# Reading a minibinder's interface with lytic transglycosylase

The starting design, an 81-residue minibinder, sat with its second strand paired along a strand of the target, lytic transglycosylase, and its fourth helix packed alongside.

Target: MARLLLSVVPGLLSSSRAQAGTQVEEPLSHAVRSALSAAVAAAAPPEPLLGTQQEQQAYAQWLATSSQRLARYKNHPTERQEFLQTLWYEARRAGLPLSLVLGVVQVESAFRKFAVSSAGARGYMQVMPFWARLIGDGDDSRLFHMQTNLRFGCVILRHYLDRERGDTFMALGRYNGSRGQSPYPQAVQTAQRGWLHPVD

Starting binder: MSELVDAKAAAADGGDGSFRAPLERVARNIRDDPEKRELFERLLPRADVTEIGDGVLRLSIDADSEEDAEALAELLAEARR

This is the structural model for those sequences.
Amino acid sequence: MARLLLSVVPGLLSSSRAQAGTQVEEPLSHAVRSALSAAVAAAAPPEPLLGTQQEQQAYAQWLATSSQRLARYKNHPTERQEFLQTLWYEARRAGLPLSLVLGVVQVESAFRKFAVSSAGARGYMQVMPFWARLIGDGDDSRLFHMQTNLRFGCVILRHYLDRERGDTFMALGRYNGSRGQSPYPQAVQTAQRGWLHPVD
Amino acid sequence: MSELVDAKAAAADGGDGSFRAPLERVARNIRDDPEKRELFERLLPRADVTEIGDGVLRLSIDADSEEDAEALAELLAEARR
């Protein structure tokens, strides 16, 4: 059994055999758990907050460019627009670069909403179901919902960045359960370069 | 069912069997459940293996809908027990 696993990643590597990596559930202090629970509980719809004409133009340019780049993963323009609008909202809400979050989604699921790994990781950002218990309402089926998945993934990634004092390499290792090892952070950072845009 | 499991496990494991027993357990658990068997047979060929660390491999399946994804996740959780 077990499962089966992972999103398709460009540049799939052939290497020596190993057992599947699994993020280990670590205890959270009460203060950290409360802060993360509050961060995922917000119910705001994923609408961009654009005050100035310059901000509106920057968003529109990013959206158009990113939708073109996303077309190889998602055929339908409406799905691309909904995904990118939601990702913009959740990444900026968590204070994360858009390209970093896009890079993580690319590596984790190849932009597949319904990806399920053998370890039980779910959706776009491959959120482990124990996060629903730790900081959510306990219903891990909600992790297939697009906004919920992106919100949890961004909140978790922000948490790991703060824990590593802004060290993205180390934080990405925490995100996938390989802290200090190079293959995953390098894969994400390589993917991130394909999503760079001046609005970041 | 058994032939599909054998082919996917061989492709995923390179012959060492690390994914074979879990896949066989799923196949056994669902053998008398036509809906789950149809689901697994339809989705298993889309499973992929990716390296996510130093020699660490992850195997994942992509479903077509939330309903199928939830059913798949439940199947896989049962087999991990």

Binder Leu59, Ile61 and Ala63 made backbone hydrogen bonds with target Ser118, Val116 and Phe114, respectively. The helix covered target Phe114, Val116 and Phe144, while binder Arg58 formed a salt bridge with target Glu108. Each step changed the baseline, meaning the best binder so far. All structures and binding outcomes here were computed, not measured.

## Step 1: Binder Leu76

When leucine 76 was changed to phenylalanine, predicted binding held steady. Leucine, in the fourth helix, had rested on target Val116, and the ring also reached Ser117 and Ser118. However, the binder shifted and its Asp54 left target Pro183, possibly offsetting the extra packing. Leucine stayed.

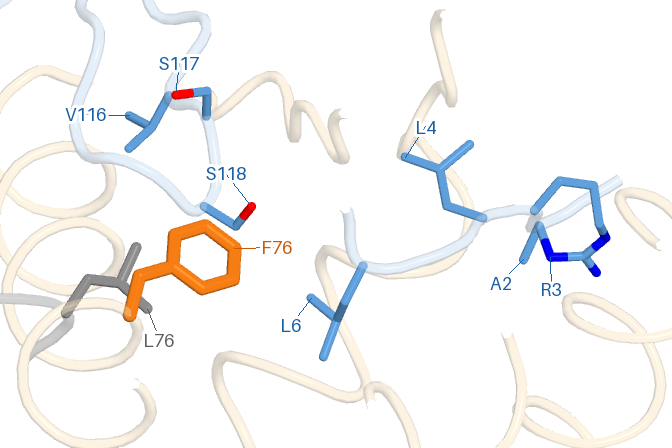
Leucine 76 (gray) to phenylalanine (orange), with target residues including Val116, Ser117 and Ser118 in blue. Here and below, any dashes link polar atoms that lie close in one sampled model; only those that persist from model to model count as bonds in the text.

## Step 2: Binder Asp48

My read on aspartate 48 to arginine was a probable gain in predicted affinity. The first-strand aspartate had no stable partner, whereas arginine hydrogen-bonded to the backbone of target Ser109 and packed against Ser109 and Ala110. Its length and hydrogen-bond donors likely let it bridge the gap. Arg48 joined the baseline.

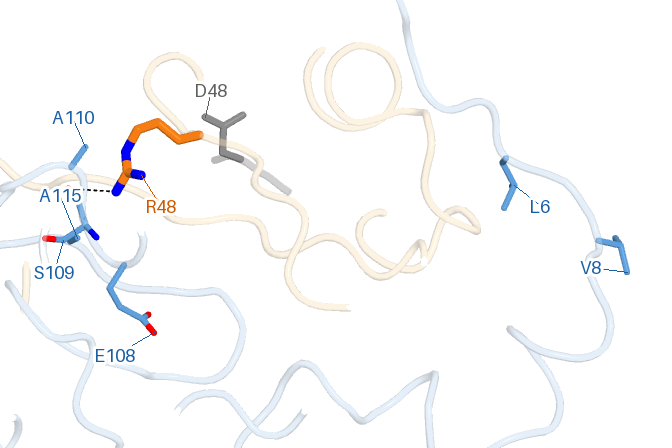
Aspartate 48 to arginine, with target Glu108, Ser109 and Ala110.

## Step 3: Binder Ser60

Serine 60 was changed to tryptophan, and the predicted outcome was a decline in binding. From the second strand, serine had grazed target Val116, Ser117 and Gln126. Tryptophan lay against target Ser109, Ala110, Arg112 and Ala115, but its bulk apparently disturbed its neighbours: binder Ile52 and Asp54 lost hydrogen bonds, and binder Arg48 approached the similarly charged target Arg112. Serine was retained.

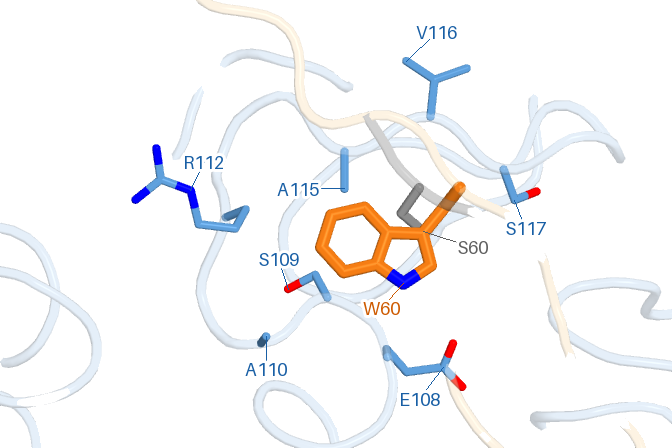
Serine 60 to tryptophan, with target Ser109, Ala110, Arg112 and Ala115.

## Step 4: Binder Asp54

Between the baseline and the aspartate 54 to asparagine variant, neither was predicted to bind better. Both loop residues packed against target Gln181 and hydrogen-bonded with it, suggesting that the charge mattered little. Aspartate stayed.

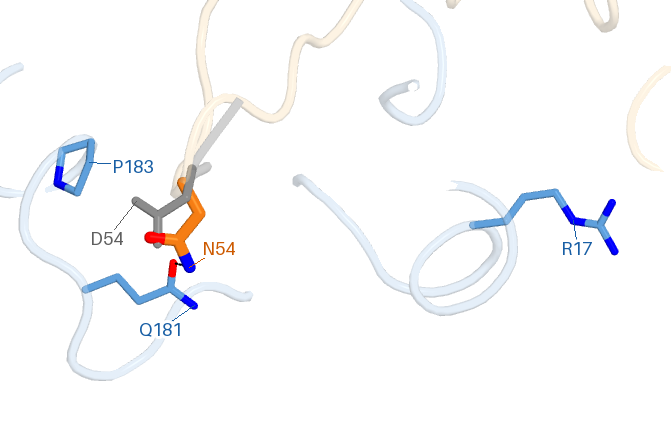
Aspartate 54 to asparagine, with target Gln181 and Pro183.

## Step 5: Binder Ile52

When isoleucine 52 was changed to threonine, modelled binding stayed level. This first-strand position still touched target Gly21 but lost its backbone hydrogen bond to target Asn176, which therefore looked dispensable. The baseline was unchanged.

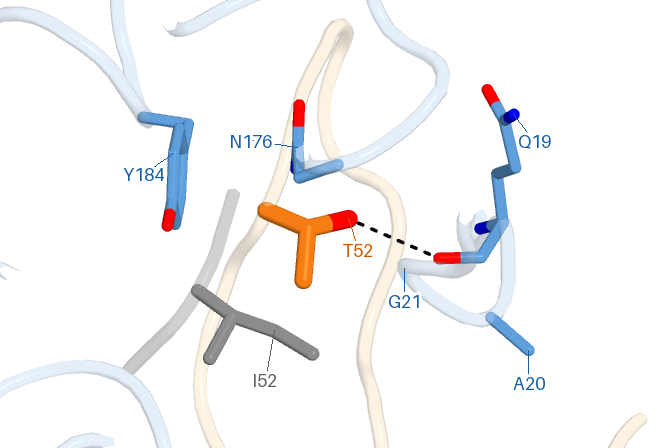
Isoleucine 52 to threonine, with target Gly21 and Asn176.

## Step 6: Binder Ala11

I read alanine 11 to leucine as probably making no real difference to predicted affinity. Neither residue, in the first helix, held a lasting contact with the target, so the larger side chain presumably had nothing to grip. Alanine stayed.

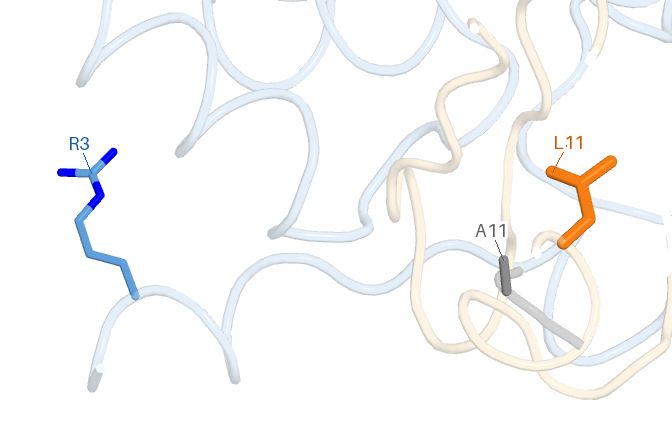
Alanine 11 to leucine, with target Arg3.

## Step 7: Binder Val56

The change was valine 56 to threonine, and computed binding was essentially unchanged. Valine, on the second strand, had skimmed target Ala18 and Gly21. The similarly shaped threonine settled against target Ala20, while binder Ile52 lost its bond to target Asn176. Valine was kept.

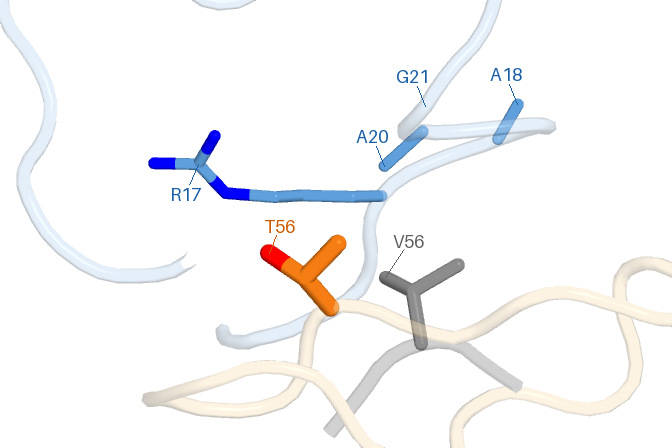
Valine 56 to threonine, with target Ala18, Ala20 and Gly21.

## Step 8: Binder Ile61

Of the baseline and the isoleucine 61 to threonine variant, the baseline was by far the better predicted binder. Isoleucine had paired backbone to backbone with target Val116; the variant could not be placed reliably. Threonine offers the same backbone groups, so I suspect the larger hydrophobic side chain had held the strand in position. Isoleucine stayed.

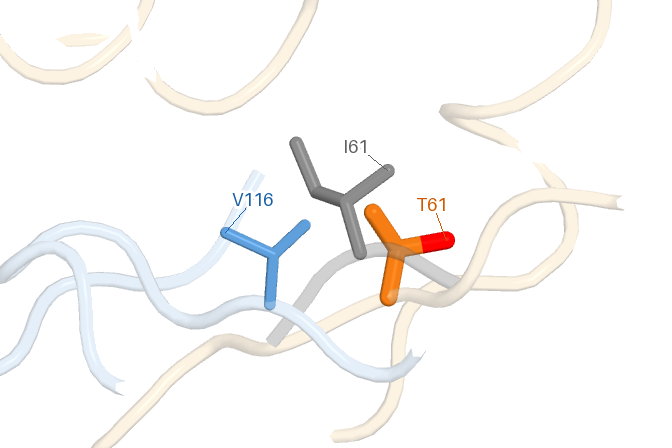
Isoleucine 61 to threonine, with target Val116.

## Step 9: Binder Leu76

When leucine 76 was changed to glycine, predicted binding fell sharply. Packing against target Val116 gave way to a faint touch on target Leu4, and binder Leu72 lost Val116 too. Since phenylalanine had been tolerated, this position probably needed hydrophobic bulk, and glycine may also have loosened the helix. The change was dropped.

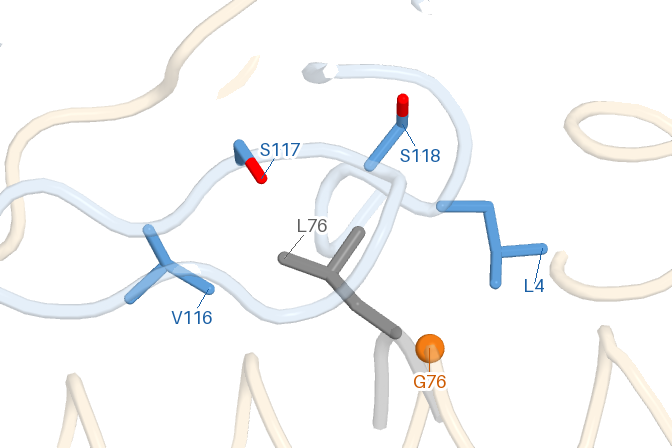
Leucine 76 to glycine, with target Leu4 and Val116.

## Step 10: Binder Ile52

My read on isoleucine 52 to lysine was probably no real difference in modelled affinity. Lysine exchanged contacts with target Gly21 and Asn176 for packing against Val107, Glu108 and Tyr184, plus a salt bridge to Glu108. Binder Arg48 stopped packing against target Ser109, so gains and losses may have cancelled. Isoleucine remained.

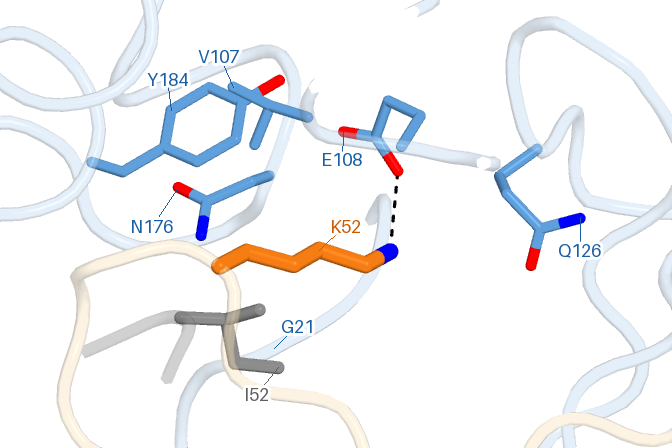
Isoleucine 52 to lysine, with target Val107, Glu108 and Tyr184.

## Step 11: Binder Pro22

Proline 22 was changed to valine, and the predicted outcome was improved binding. Neither residue consistently touched the target, so the contacts did not explain it. Replacing proline may have steadied the second helix by restoring a backbone hydrogen-bond donor. Val22 was carried forward.

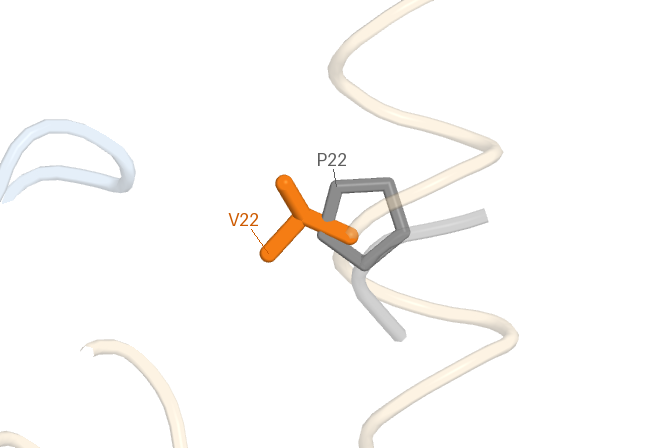
Proline 22 to valine, with no target residue near enough to draw.

## Step 12: Binder Ala63

Between the baseline and the alanine 63 to proline variant, the prediction favored the baseline. In the loop after the second strand, alanine had made a backbone hydrogen bond with target Phe114. Proline, which lacks an amide hydrogen, only packed there, plausibly fraying the strand pairing. Binder Arg48 also lost its hydrogen bond to target Ser109. Alanine stayed.

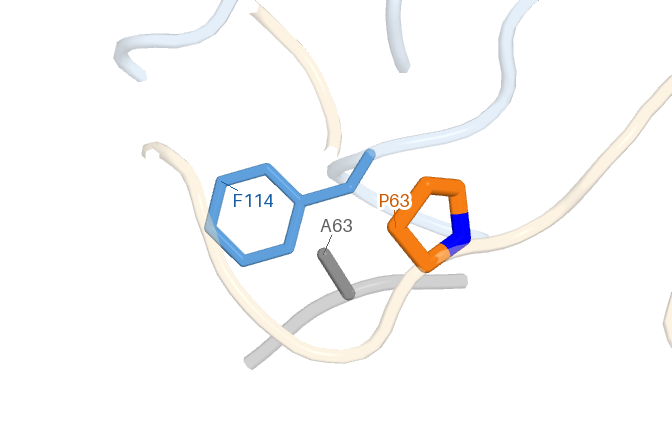
Alanine 63 to proline, with target Phe114.

## Step 13: Binder Ala73

When alanine 73 was changed to arginine, computed binding dropped steeply. Alanine had tucked against target Phe144, and the variant had no dependable bound arrangement. A long, charged side chain probably could not fit where the fourth helix met that ring. The baseline stood.

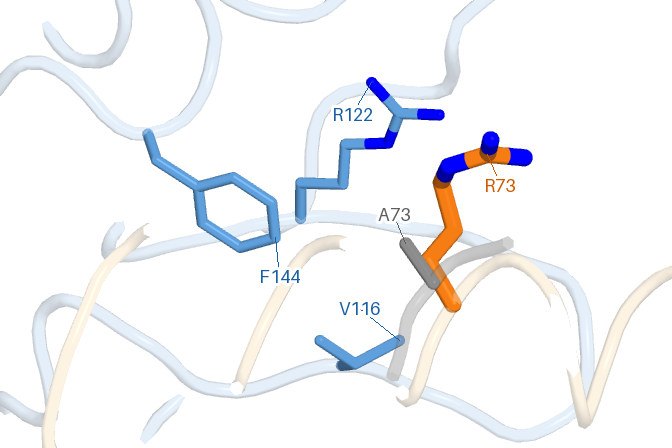
Alanine 73 to arginine, with target Val116, Arg122 and Phe144.

## Step 14: Binder Ser60

I read serine 60 to threonine as a likely gain in predicted affinity. Serine's glancing contacts gave way to packing against target Ala115 and Ser117. Threonine suits strands, and its extra methyl group seemingly filled a space too small for tryptophan. Thr60 entered the baseline.

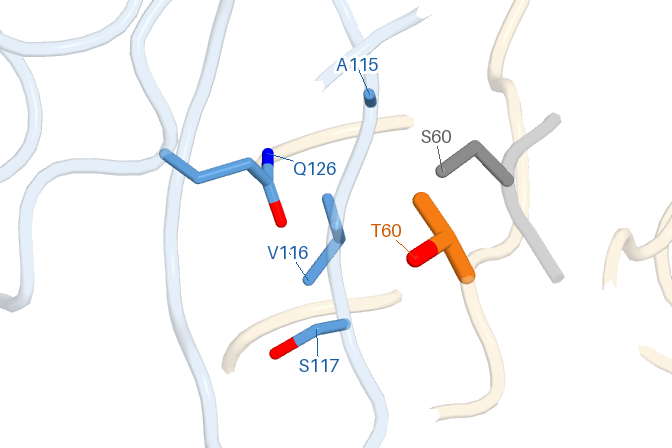
Serine 60 to threonine, with target Ala115, Val116 and Ser117.

## Step 15: Binder Gly53

The change was glycine 53 to aspartate, and the result was a large decline in predicted binding. This first-strand glycine had brushed target Ser178, Gln181 and Pro183. Aspartate packed against Gln181, but binder Glu51 left target Pro183, and binder Ile52 lost backbone hydrogen bonds to target Asn176 and Ser178. The close approach may have left little room for a side chain. Glycine stayed.

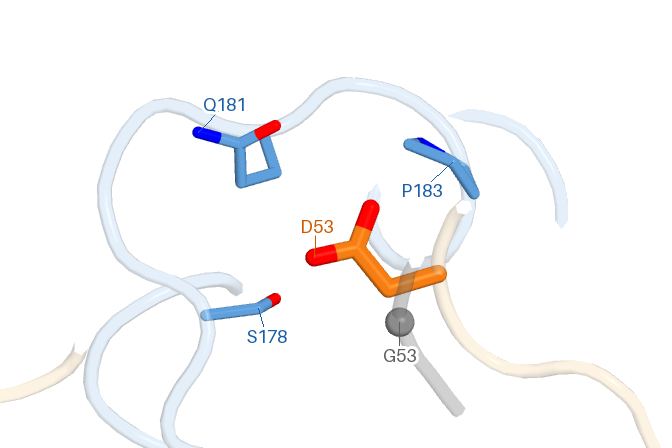
Glycine 53 to aspartate, with target Ser178, Gln181 and Pro183.

## Step 16: Binder Leu72

Of the baseline and the leucine 72 to proline variant, the baseline was expected to bind far better. Leucine had leaned on target Val116, whereas no convincing complex emerged with proline, which likely disrupted the fourth helix. Leucine was kept.

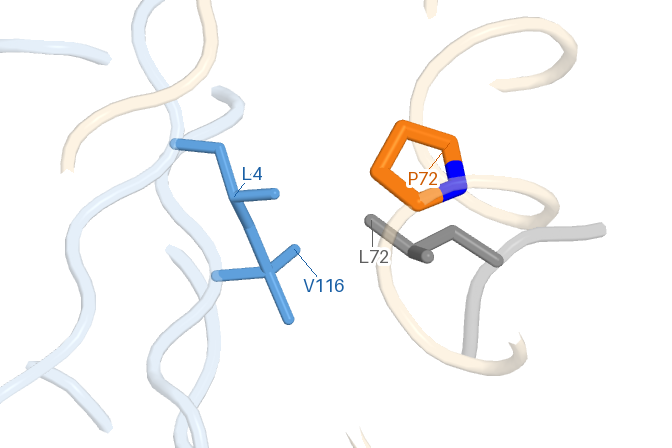
Leucine 72 to proline, with target Leu4 and Val116.

## Step 17: Binder Arg48

When arginine 48 was changed back to aspartate, predicted binding declined greatly. The hydrogen bond and packing with target Ser109 vanished, and binder Glu51, Ile52 and Asp54 lost interactions with target Pro183, Ser178 and Gln181, respectively. That suggested arginine had helped anchor the whole first strand. Arg48 stayed.

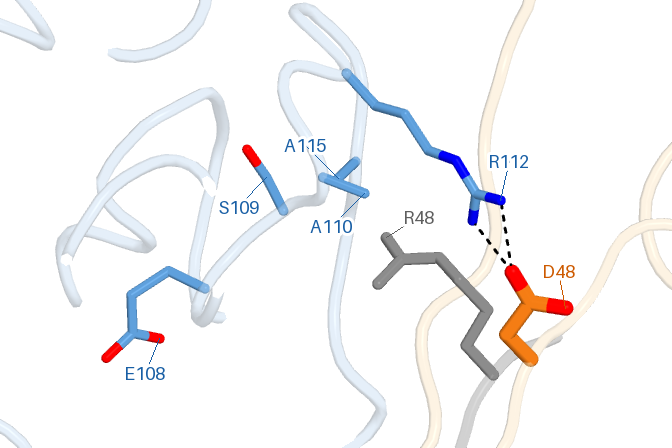
Arginine 48 to aspartate, with target Glu108, Ser109 and Ala110.

## The resulting design and what the predictions favor

The best design came from step 14 and combined Val22, Arg48 and Thr60. It was predicted to bind far better than the start, with a confidently modelled interface.

Final binder: MSELVDAKAAAADGGDGSFRAVLERVARNIRDDPEKRELFERLLPRARVTEIGDGVLRLTIDADSEEDAEALAELLAEARR

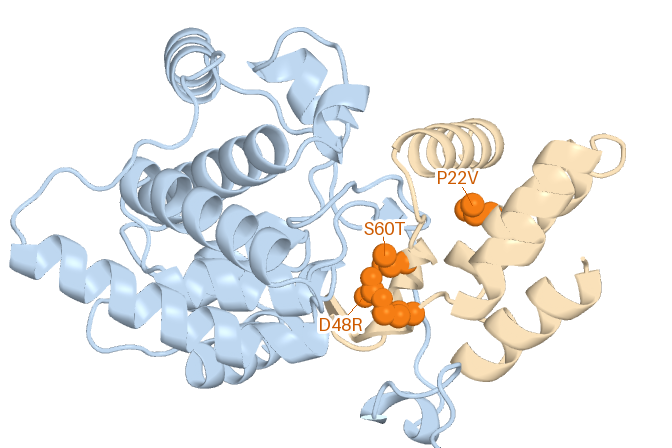
The final complex, with the target pale blue, the binder pale orange and side chains differing from the start as orange spheres.

The predictions favored a binder that paired its backbone with target Phe114, Val116 and Ser118. That meant hydrophobic isoleucine at binder position 61, compact threonine at 60 and an intact backbone amide at 63. On the binder's fourth helix, they favored leucine at 72 and a large hydrophobic residue at 76 against target Val116, with small alanine at 73 against target Phe144.

Beside this core, the preferred binder had Arg48 reaching target Ser109, glycine at 53 and valine at 22, away from the interface. Its Arg58 kept the salt bridge to target Glu108 but was never varied. Binder positions 11, 52, 54 and 56 tolerated the changes tried. The predictions argued against great bulk at 60, arginine at 73, aspartate at 48 or 53, threonine at 61, glycine at 76, and proline at 22, 63 or 72.